The target is HPr from Planctomycetaceae, a phosphocarrier protein of the family that relays phosphate groups in bacteria. The site centres on a histidine-bearing loop and the two helical stretches beside it, and the binder is a nanobody.

Target sequence: MLRRQVTVNMVEGLHVRPISMIVEVVNDNGCFVQIRYGNKQVEANSQLNLMLLAAPQGSELELLAEGEGAEQVLDHLENLFLTNFEVEGTTESEQVI

Starting nanobody: QVQLQESGGGLVQAGGSLRLSCVASGRGYIIYDLVWFRQAPGKERKFVAAIDGDYKDYAESVKGRFTISRDNAKNTVHLQMNSLKPEDTAVYYCHSADGEIGENYWGKGTQVTVSS

The two are predicted to dock like this:
Amino acid sequence: MLRRQVTVNMVEGLHVRPISMIVEVVNDNGCFVQIRYGNKQVEANSQLNLMLLAAPQGSELELLAEGEGAEQVLDHLENLFLTNFEVEGTTESEQVI
Amino acid sequence: QVQLQESGGGLVQAGGSLRLSCVASGRGYIIYDLVWFRQAPGKERKFVAAIDGDYKDYAESVKGRFTISRDNAKNTVHLQMNSLKPEDTAVYYCHSADGEIGENYWGKGTQVTVSS
Repeated sequence: MLRRQVTVNMVEGLHVRPISMIVEVVNDNGCFVQIRYGNKQVEANSQLNLMLLAAPQGSELELLAEGEGAEQVLDHLENLFLTNFEVEGTTESEQVI
Repeated sequence: QVQLQESGGGLVQAGGSLRLSCVASGRGYIIYDLVWFRQAPGKERKFVAAIDGDYKDYAESVKGRFTISRDNAKNTVHLQMNSLKPEDTAVYYCHSADGEIGENYWGKGTQVTVSS
């Protein structure tokens, strides 16, 4: 099981939009992902379970993943945390009119 | 002590509409984000809709029929439910988390019953 340490830097804490983005990334990749906060550890494929963490700004979380594509999923999730879930991920500027 | 309170549930015929409201009371808590869940008899609580600022998300089973919105002046979140079906019958709960202090708040639920 691969592990990554991340920090909640958003002022609002781990709130609805970041949680929905996490669930989407996890479900799109199909590998087993969990998030640990203190004595709580939940599957990251569930809006409800991630909401229940109630992780405020400054919280240190551990991402755990296993299965095919686990390293890539952890890389993607880690980048989301580093960028405070700002939406620019896969989009590059292209020449359009 | 923050309390969430749902209202607007009731009995309605299939194809009808209901509007649920969730309001926070106590200690001046401002609803920042909110999720609606529902629980049918004998089943687990399931995600219905969420709002976070301008961001909105819906369960696939309710897309196009339900609309979530927030009235910041009244510190209230609404769930407009149109084209109701018998499978929408459930107790509807609102949930909000205060990310600054790590607290979870739940309402006590409001019953929605859709008859055919």

Residues are numbered sequentially along each chain, not by an antibody scheme. All structures and outcomes here are computed predictions, not measurements.

At the start, binder Asp33, Asp52 and Tyr55 gather around target His15, Val16, Arg17 and Ser20. Binder Val35, Phe37, Phe47, His95, Asn104 and Trp106 cover the helix bearing target Gln47, Leu48, Met51 and Leu52. Each variant is made from the best design so far, called the reference, and compared with it.

## Variant 1: G99Y

Binder Gly99, in CDR3, only grazes the target loops around Gly13 and Pro56. Does G99Y improve or worsen predicted binding?

Result: It improves it, and this variant becomes the reference. Tyr99 packs against target Leu14, His15 and Ala54, although binder Asp52 stops packing on target Arg17. The ring probably fills space that glycine leaves empty.

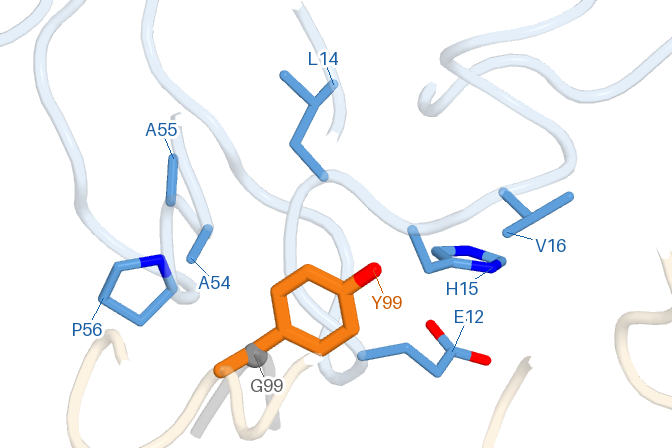
G99Y near target Leu14, His15 and Ala54, with the old side chain gray, the new one orange and target residues blue. In every panel, a dashed line is a polar contact in that particular model; the text follows the consensus of the predictions, so the two can differ.

## Variant 2: D33M, Y55Q, G102E

Binder Asp33 (CDR1) packs on target Val16 and hydrogen-bonds to its backbone. Binder Tyr55 (CDR2) lies against target Val16, Arg17 and Ser20, hydrogen-bonding to the serine, while Gly102 (CDR3) skims target Ala54. Do D33M, Y55Q and G102E damage the interface?

Result: Yes, predicted binding suffers greatly, and no reliable complex emerges. Methionine cannot replace the aspartate's hydrogen bond, and glutamine offers less nonpolar surface than tyrosine, but no one substitution can be blamed.

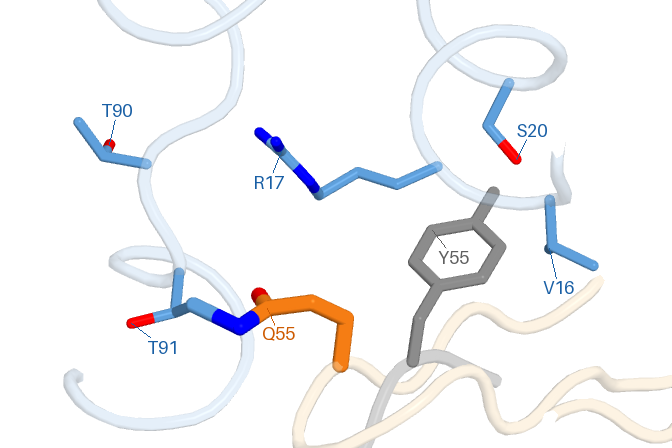
Y55Q with target Val16, Arg17 and Ser20.

## Variant 3: D33E

Binder Asp33 holds target Val16 by packing and a hydrogen bond to its backbone. Does D33E give better predicted affinity than the reference has?

Result: No, about equal affinity, so the reference stays. Glu33 keeps both interactions, and binder Tyr99 adds a hydrogen bond to the backbone of target Leu14. Either acidic side chain seems able to do this job.

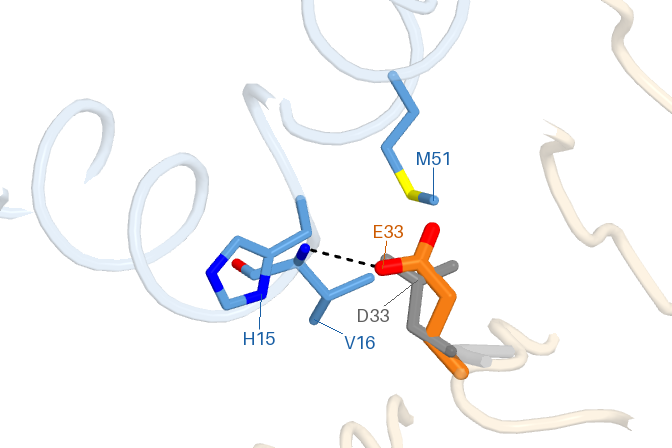
D33E with target His15, Val16 and Met51.

## Variant 4: D57E, Y99D

Binder Asp57 (CDR2) brushes target Ser20, and Tyr99 rests on target Leu14, His15 and Ala54. Is the variant with D57E and Y99D predicted to be better, worse or tied?

Result: Worse. Glu57 stays marginal, and Asp99 makes only glancing contacts. Hydrogen bonds from binder Tyr55 to target Ser20 and from binder Asn104 to the target Leu52 backbone also disappear. Losing the ring at 99 is the likelier cause, though it is not isolated.

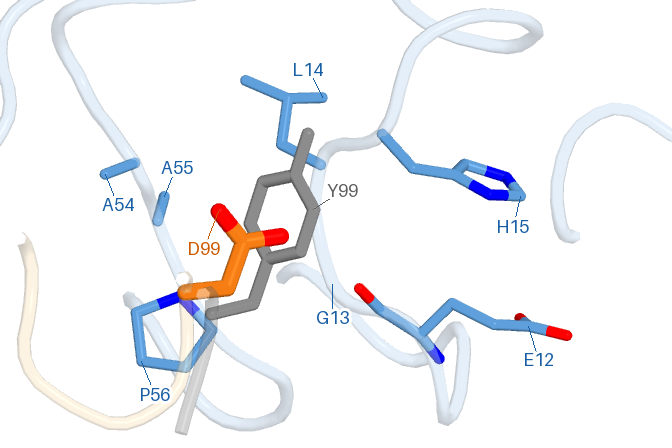
Y99D with target Glu12, Leu14, His15 and Ala54.

## Variant 5: D57T

Binder Asp57 scarcely reaches target Ser20. Is any binding benefit predicted from D57T?

Result: No benefit and no harm, and the reference stays. Thr57 is just as peripheral. Binder Tyr99 gains a hydrogen bond to the target Leu14 backbone, while binder Tyr55 loses its bond to target Ser20. The charge at 57 appears to contribute little.

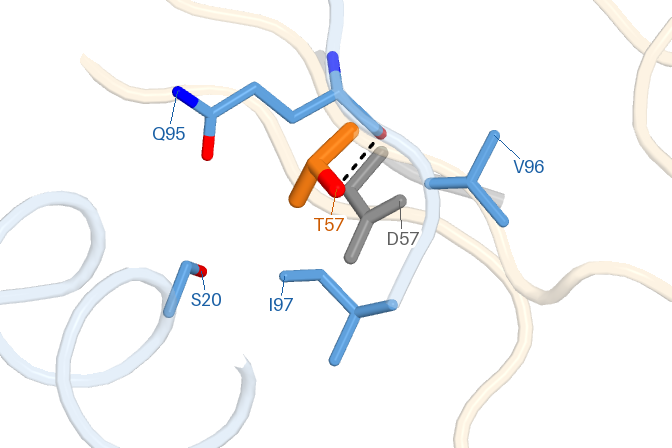
D57T with target Ser20, Gln95 and Ile97.

## Variant 6: Y32L, G102A

Binder Tyr32 (CDR1) has no consistent contact with the target, and Gly102 only grazes target Ala54. Do Y32L and G102A improve or worsen predicted binding?

Result: Neither; the pair looks neutral and is not kept. Leu32 stays clear of the target and Ala102 remains at its fringe, so the interface hardly changes.

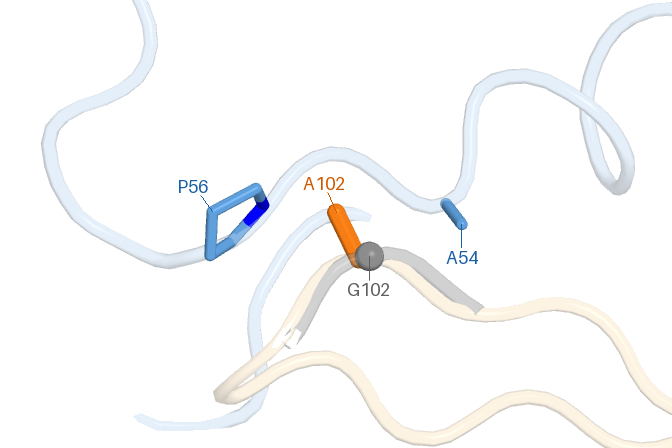
G102A with target Ala54 and Pro56.

## Variant 7: Y55D

Binder Tyr55 covers target Val16, Arg17 and Ser20, and hydrogen-bonds to Ser20. Does Y55D damage the interface?

Result: Yes, predicted binding suffers severely, with no dependable placement of the binder. An acid near an arginine may look attractive, but this position probably needs a larger, mostly nonpolar surface.

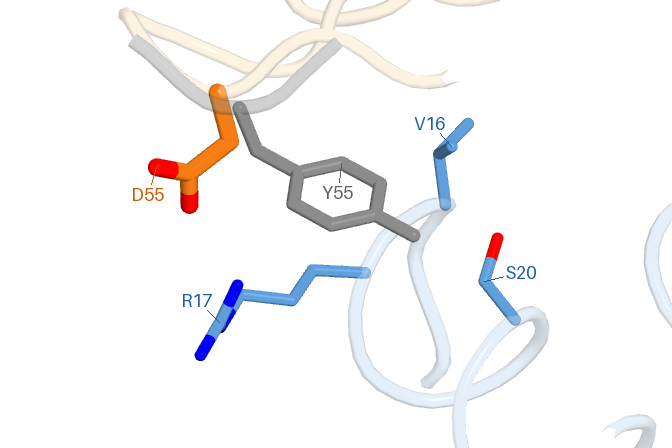
Y55D with target Val16, Arg17 and Ser20.

## Variant 8: G102F, E103W

Binder Gly102 and Glu103, both in CDR3, lightly touch target Ala54. Do G102F and E103W give better predicted affinity than the reference has?

Result: No, poorer affinity. Phe102 packs on target Pro56 and binder Asp57 gains a hydrogen bond to target Ser20, but Trp103 finds no lasting partner. The contacts do not explain the decline; two adjacent bulky rings may strain the loop.

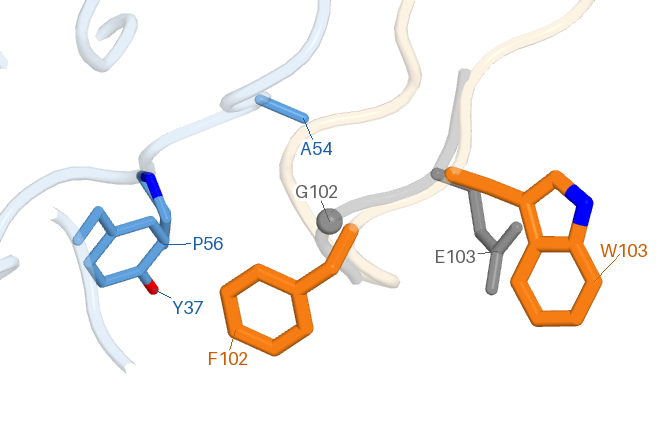
G102F and E103W with target Tyr37, Ala54 and Pro56.

## Variant 9: D33E, D57F, A97V

Binder Asp33 packs on and hydrogen-bonds to target Val16. Binder Asp57 brushes target Ser20, and Ala97 (CDR3) brushes target Ala54. Is the variant with D33E, D57F and A97V predicted to be better, worse or tied?

Result: Better, and all three enter the reference. Glu33 keeps its hydrogen bond and also reaches target His15, while Val97 packs on target Ala54. Phe57 bridges target Val16 and Arg17 to Gln95 and Ile97 in the target's C-terminal tail.

Binder Phe47 shifts from target Gln47 to Ile97, binder Ala50 meets target Val16, and binder Lys56 forms a backbone hydrogen bond with target Ser93. Binder Tyr55 gives up its packing on target Val16 and its bond to Ser20. Since D33E alone is neutral, the gain probably involves the new hydrophobic side chains, though their shares cannot be separated.

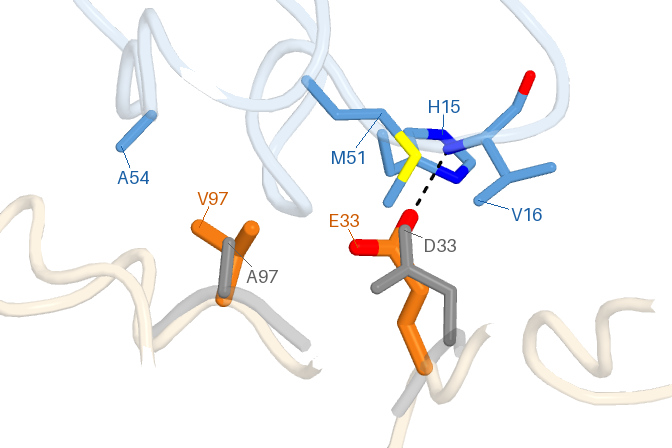
D33E and A97V with target His15, Val16, Met51 and Ala54.

## Variant 10: G102P

Binder Gly102 still only skims target Ala54. Is any binding benefit predicted from G102P?

Result: No benefit and no harm, so the reference stays. Pro102 packs on target Pro56, but this contact at the rim seems to be worth little by itself.

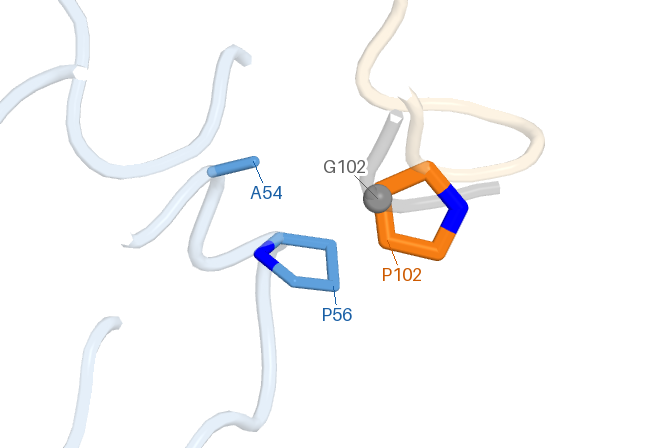
G102P with target Ala54 and Pro56.

## Variant 11: Y32N, G102P

In the reference, binder Tyr32 grazes target Glu12 and Gly102 grazes target Ala54. Do Y32N and G102P together improve or worsen predicted binding?

Result: They improve it, and both are carried forward. Pro102 packs on target Ala54 and Pro56, while Asn32 makes no stable contact. Binder Phe47 regains target Gln47, and binder Val35 loosens from target Met51. As G102P alone is a tie, Y32N seems to matter, alone or with the proline, though the contacts do not show how.

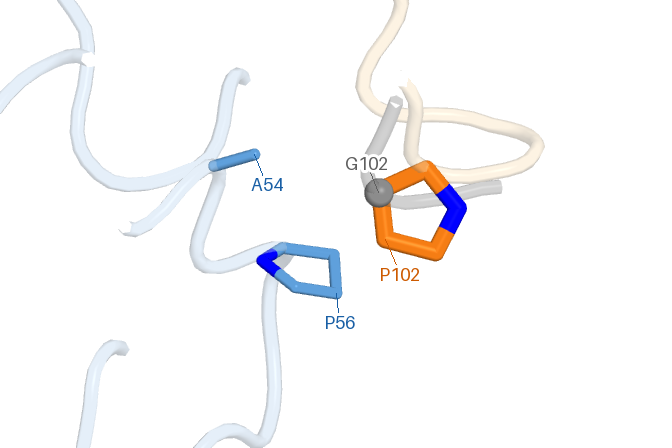
G102P with target Ala54 and Pro56.

## Variant 12: F57R, Y58E

Binder Phe57 packs on target Val16, Arg17, Ser20, Gln95 and Ile97. Its neighbour Tyr58 rests on target Glu94 and pairs, backbone to backbone, with target Gln95 and Ile97. Do F57R and Y58E damage the interface?

Result: Yes, binding is predicted to suffer. Arg57 hydrogen-bonds to target Ser20 and Gln47, but neither new residue holds the tail. Binder Phe47, Ala50 and Tyr55 also lose packing, although Val35 returns to target Met51. The new polar bonds apparently cannot make up for releasing the tail, and Glu58 may repel target Glu94.

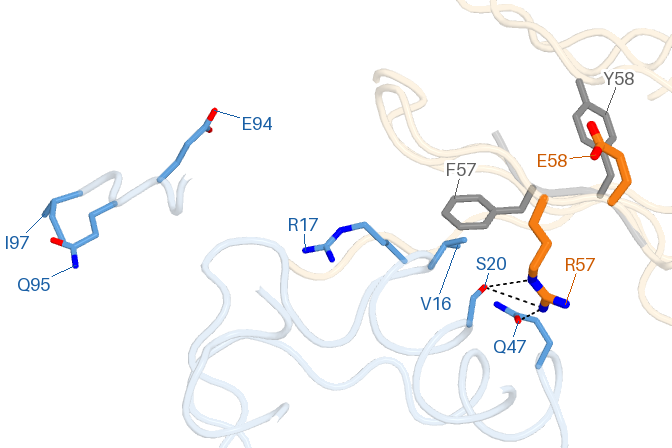
F57R and Y58E with target Ser20, Gln47, Glu94, Gln95 and Ile97.

## Variant 13: Y55A, N104R

Binder Tyr55 now lies against target Arg17 and Ser93. Binder Asn104 (CDR3) packs on target Leu52 and hydrogen-bonds to its backbone. Do Y55A and N104R give better predicted affinity than the reference has?

Result: No, far poorer affinity, and the modelled complex is unreliable. Alanine removes most of the packing surface at 55, and arginine may be too long to reproduce the asparagine's bond. Either or both could be responsible.

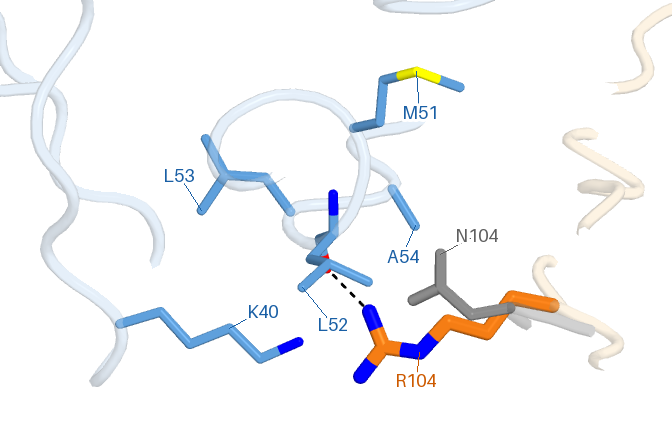
N104R with target Lys40, Met51 and Leu52.

## Variant 14: Y55M

Binder Tyr55 packs between target Arg17 and Ser93. Is the Y55M variant predicted to be better, worse or tied?

Result: Better, and it becomes the reference. Met55 keeps target Arg17 and trades Ser93 for Gln95. With the tail engaged, a flexible nonpolar chain may fit more easily than a rigid ring. The failures with Asp, Gln and Ala, the last two alongside other substitutions, also fit a need for hydrophobic bulk.

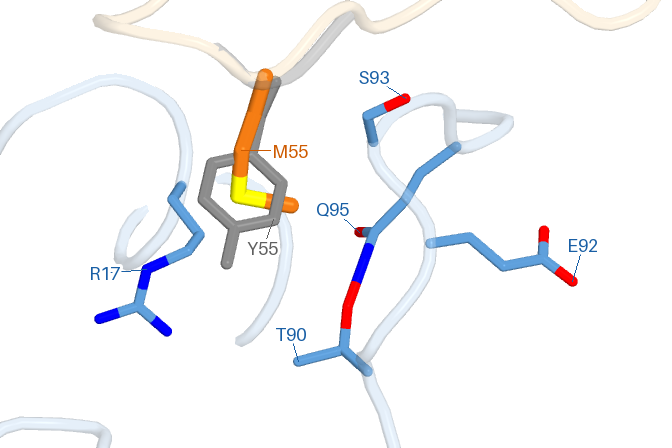
Y55M with target Arg17, Ser93 and Gln95.

## Variant 15: F57V

Binder Phe57 spans target Val16, Arg17, Ser20, Gln95 and Ile97. Is any binding benefit predicted from F57V?

Result: None; it is a liability. Val57 keeps target Ser20, Gln95 and Ile97 but loses Val16 and Arg17. Valine is hydrophobic, yet seems too short to bridge helix and tail fully.

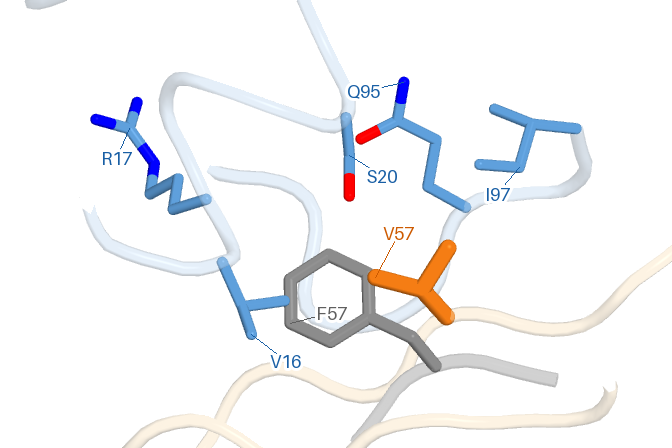
F57V with target Val16, Arg17, Ser20, Gln95 and Ile97.

## Variant 16: K56T

Binder Lys56 (CDR2) packs on target Glu94 and shares backbone hydrogen bonds with target Ser93 and Gln95. Does K56T improve or worsen predicted binding?

Result: It worsens it. Thr56 retains only the bond to target Gln95. Lysine's long, positive side chain probably suits the acidic tail and helps keep the backbones aligned.

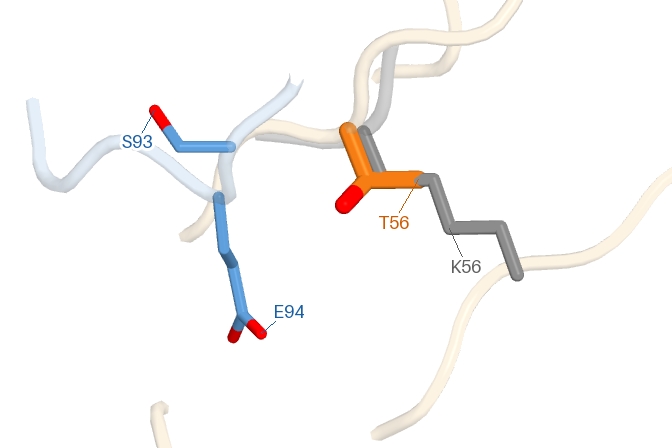
K56T with target Ser93 and Glu94.

## Variant 17: V35I, Y58M, Y99F

Binder Val35 (CDR1) lightly touches target Val16 and Met51, and Tyr58 packs on target Glu94 while pairing with the tail's backbone. Binder Tyr99 now nestles between target Gly13–His15 and Ala54–Pro56, hydrogen-bonding to the Leu14 backbone. Do V35I, Y58M and Y99F damage the interface?

Result: Yes, predicted binding suffers greatly. Ile35 packs on target Val16 and Met51, but binder His95 loses Met51. Met58 preserves the tyrosine's contacts, and Phe99 packs broadly but lacks the hydrogen bond. The missing hydroxyl and crowding near target Met51 are both plausible, unproven causes.

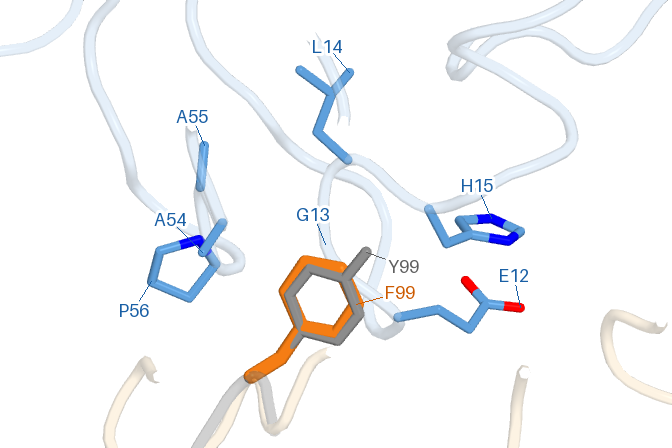
Y99F with target Gly13, Leu14, His15, Ala54 and Pro56.

## Variant 18: Y58H, V97S, Y99F

Binder Tyr58 lies along the target's tail, Val97 packs on target Ala54, and Tyr99 sits between the two target loops, bonded to the Leu14 backbone. Do Y58H, V97S and Y99F give better predicted affinity than the reference has?

Result: No, far poorer affinity, with no trustworthy binding geometry. Serine removes nonpolar surface, and phenylalanine removes the hydroxyl. Two steep declines share Y99F, which casts suspicion on it, but both also change position 58.

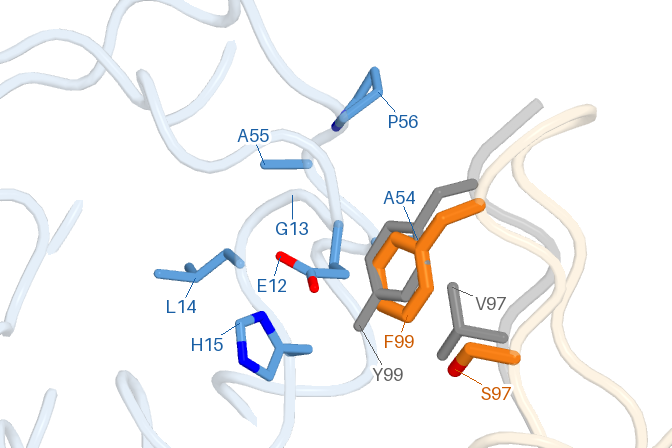
Y99F and V97S with target Leu14, His15, Ala54 and Pro56.

## The best design

The best design is variant 14, which carries Y32N, D33E, Y55M, D57F, A97V, G99Y and G102P. Its interface is modelled with confidence, and it is predicted to bind far better than the starting nanobody.

Final sequence: QVQLQESGGGLVQAGGSLRLSCVASGRGYIINELVWFRQAPGKERKFVAAIDGDMKFYAESVKGRFTISRDNAKNTVHLQMNSLKPEDTAVYYCHSVDYEIPENYWGKGTQVTVSS

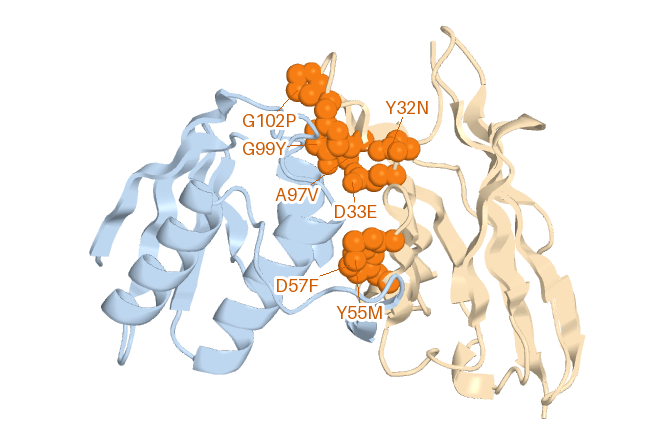
The whole final complex, with the target pale blue, the binder pale orange and the side chains that differ from the start as orange spheres.

## What this target wants

Around target His15, Val16 and Arg17, the predictions favor hydrogen-bond acceptors: Asp or Glu at binder position 33, alongside Asp52, which is never varied. Between the target's Leu14 and Ala54 loops they favor Tyr99, for its ring and probably its hydroxyl, with nonpolar Val97 nearby. Binder Phe37, Phe47, His95, Asn104 and Trp106 cover the target helix from Gln47 to Leu52 in both the starting and best designs.

Toward the target's tail, the predictions favor a long hydrophobic side chain at binder position 55, best as methionine, and a large aromatic one at 57. Binder Lys56 and Tyr58 pair with the tail's backbone, while framework Lys63 forms a salt bridge with target Glu94. At the rim, binder Asn32 and Pro102 are favored as a pair.

The predictions argue against short or polar side chains at binder positions 55 and 57, threonine at 56, and replacing Tyr99. They also disfavor bulky rings at 102 and 103 together, where added size brings little contact.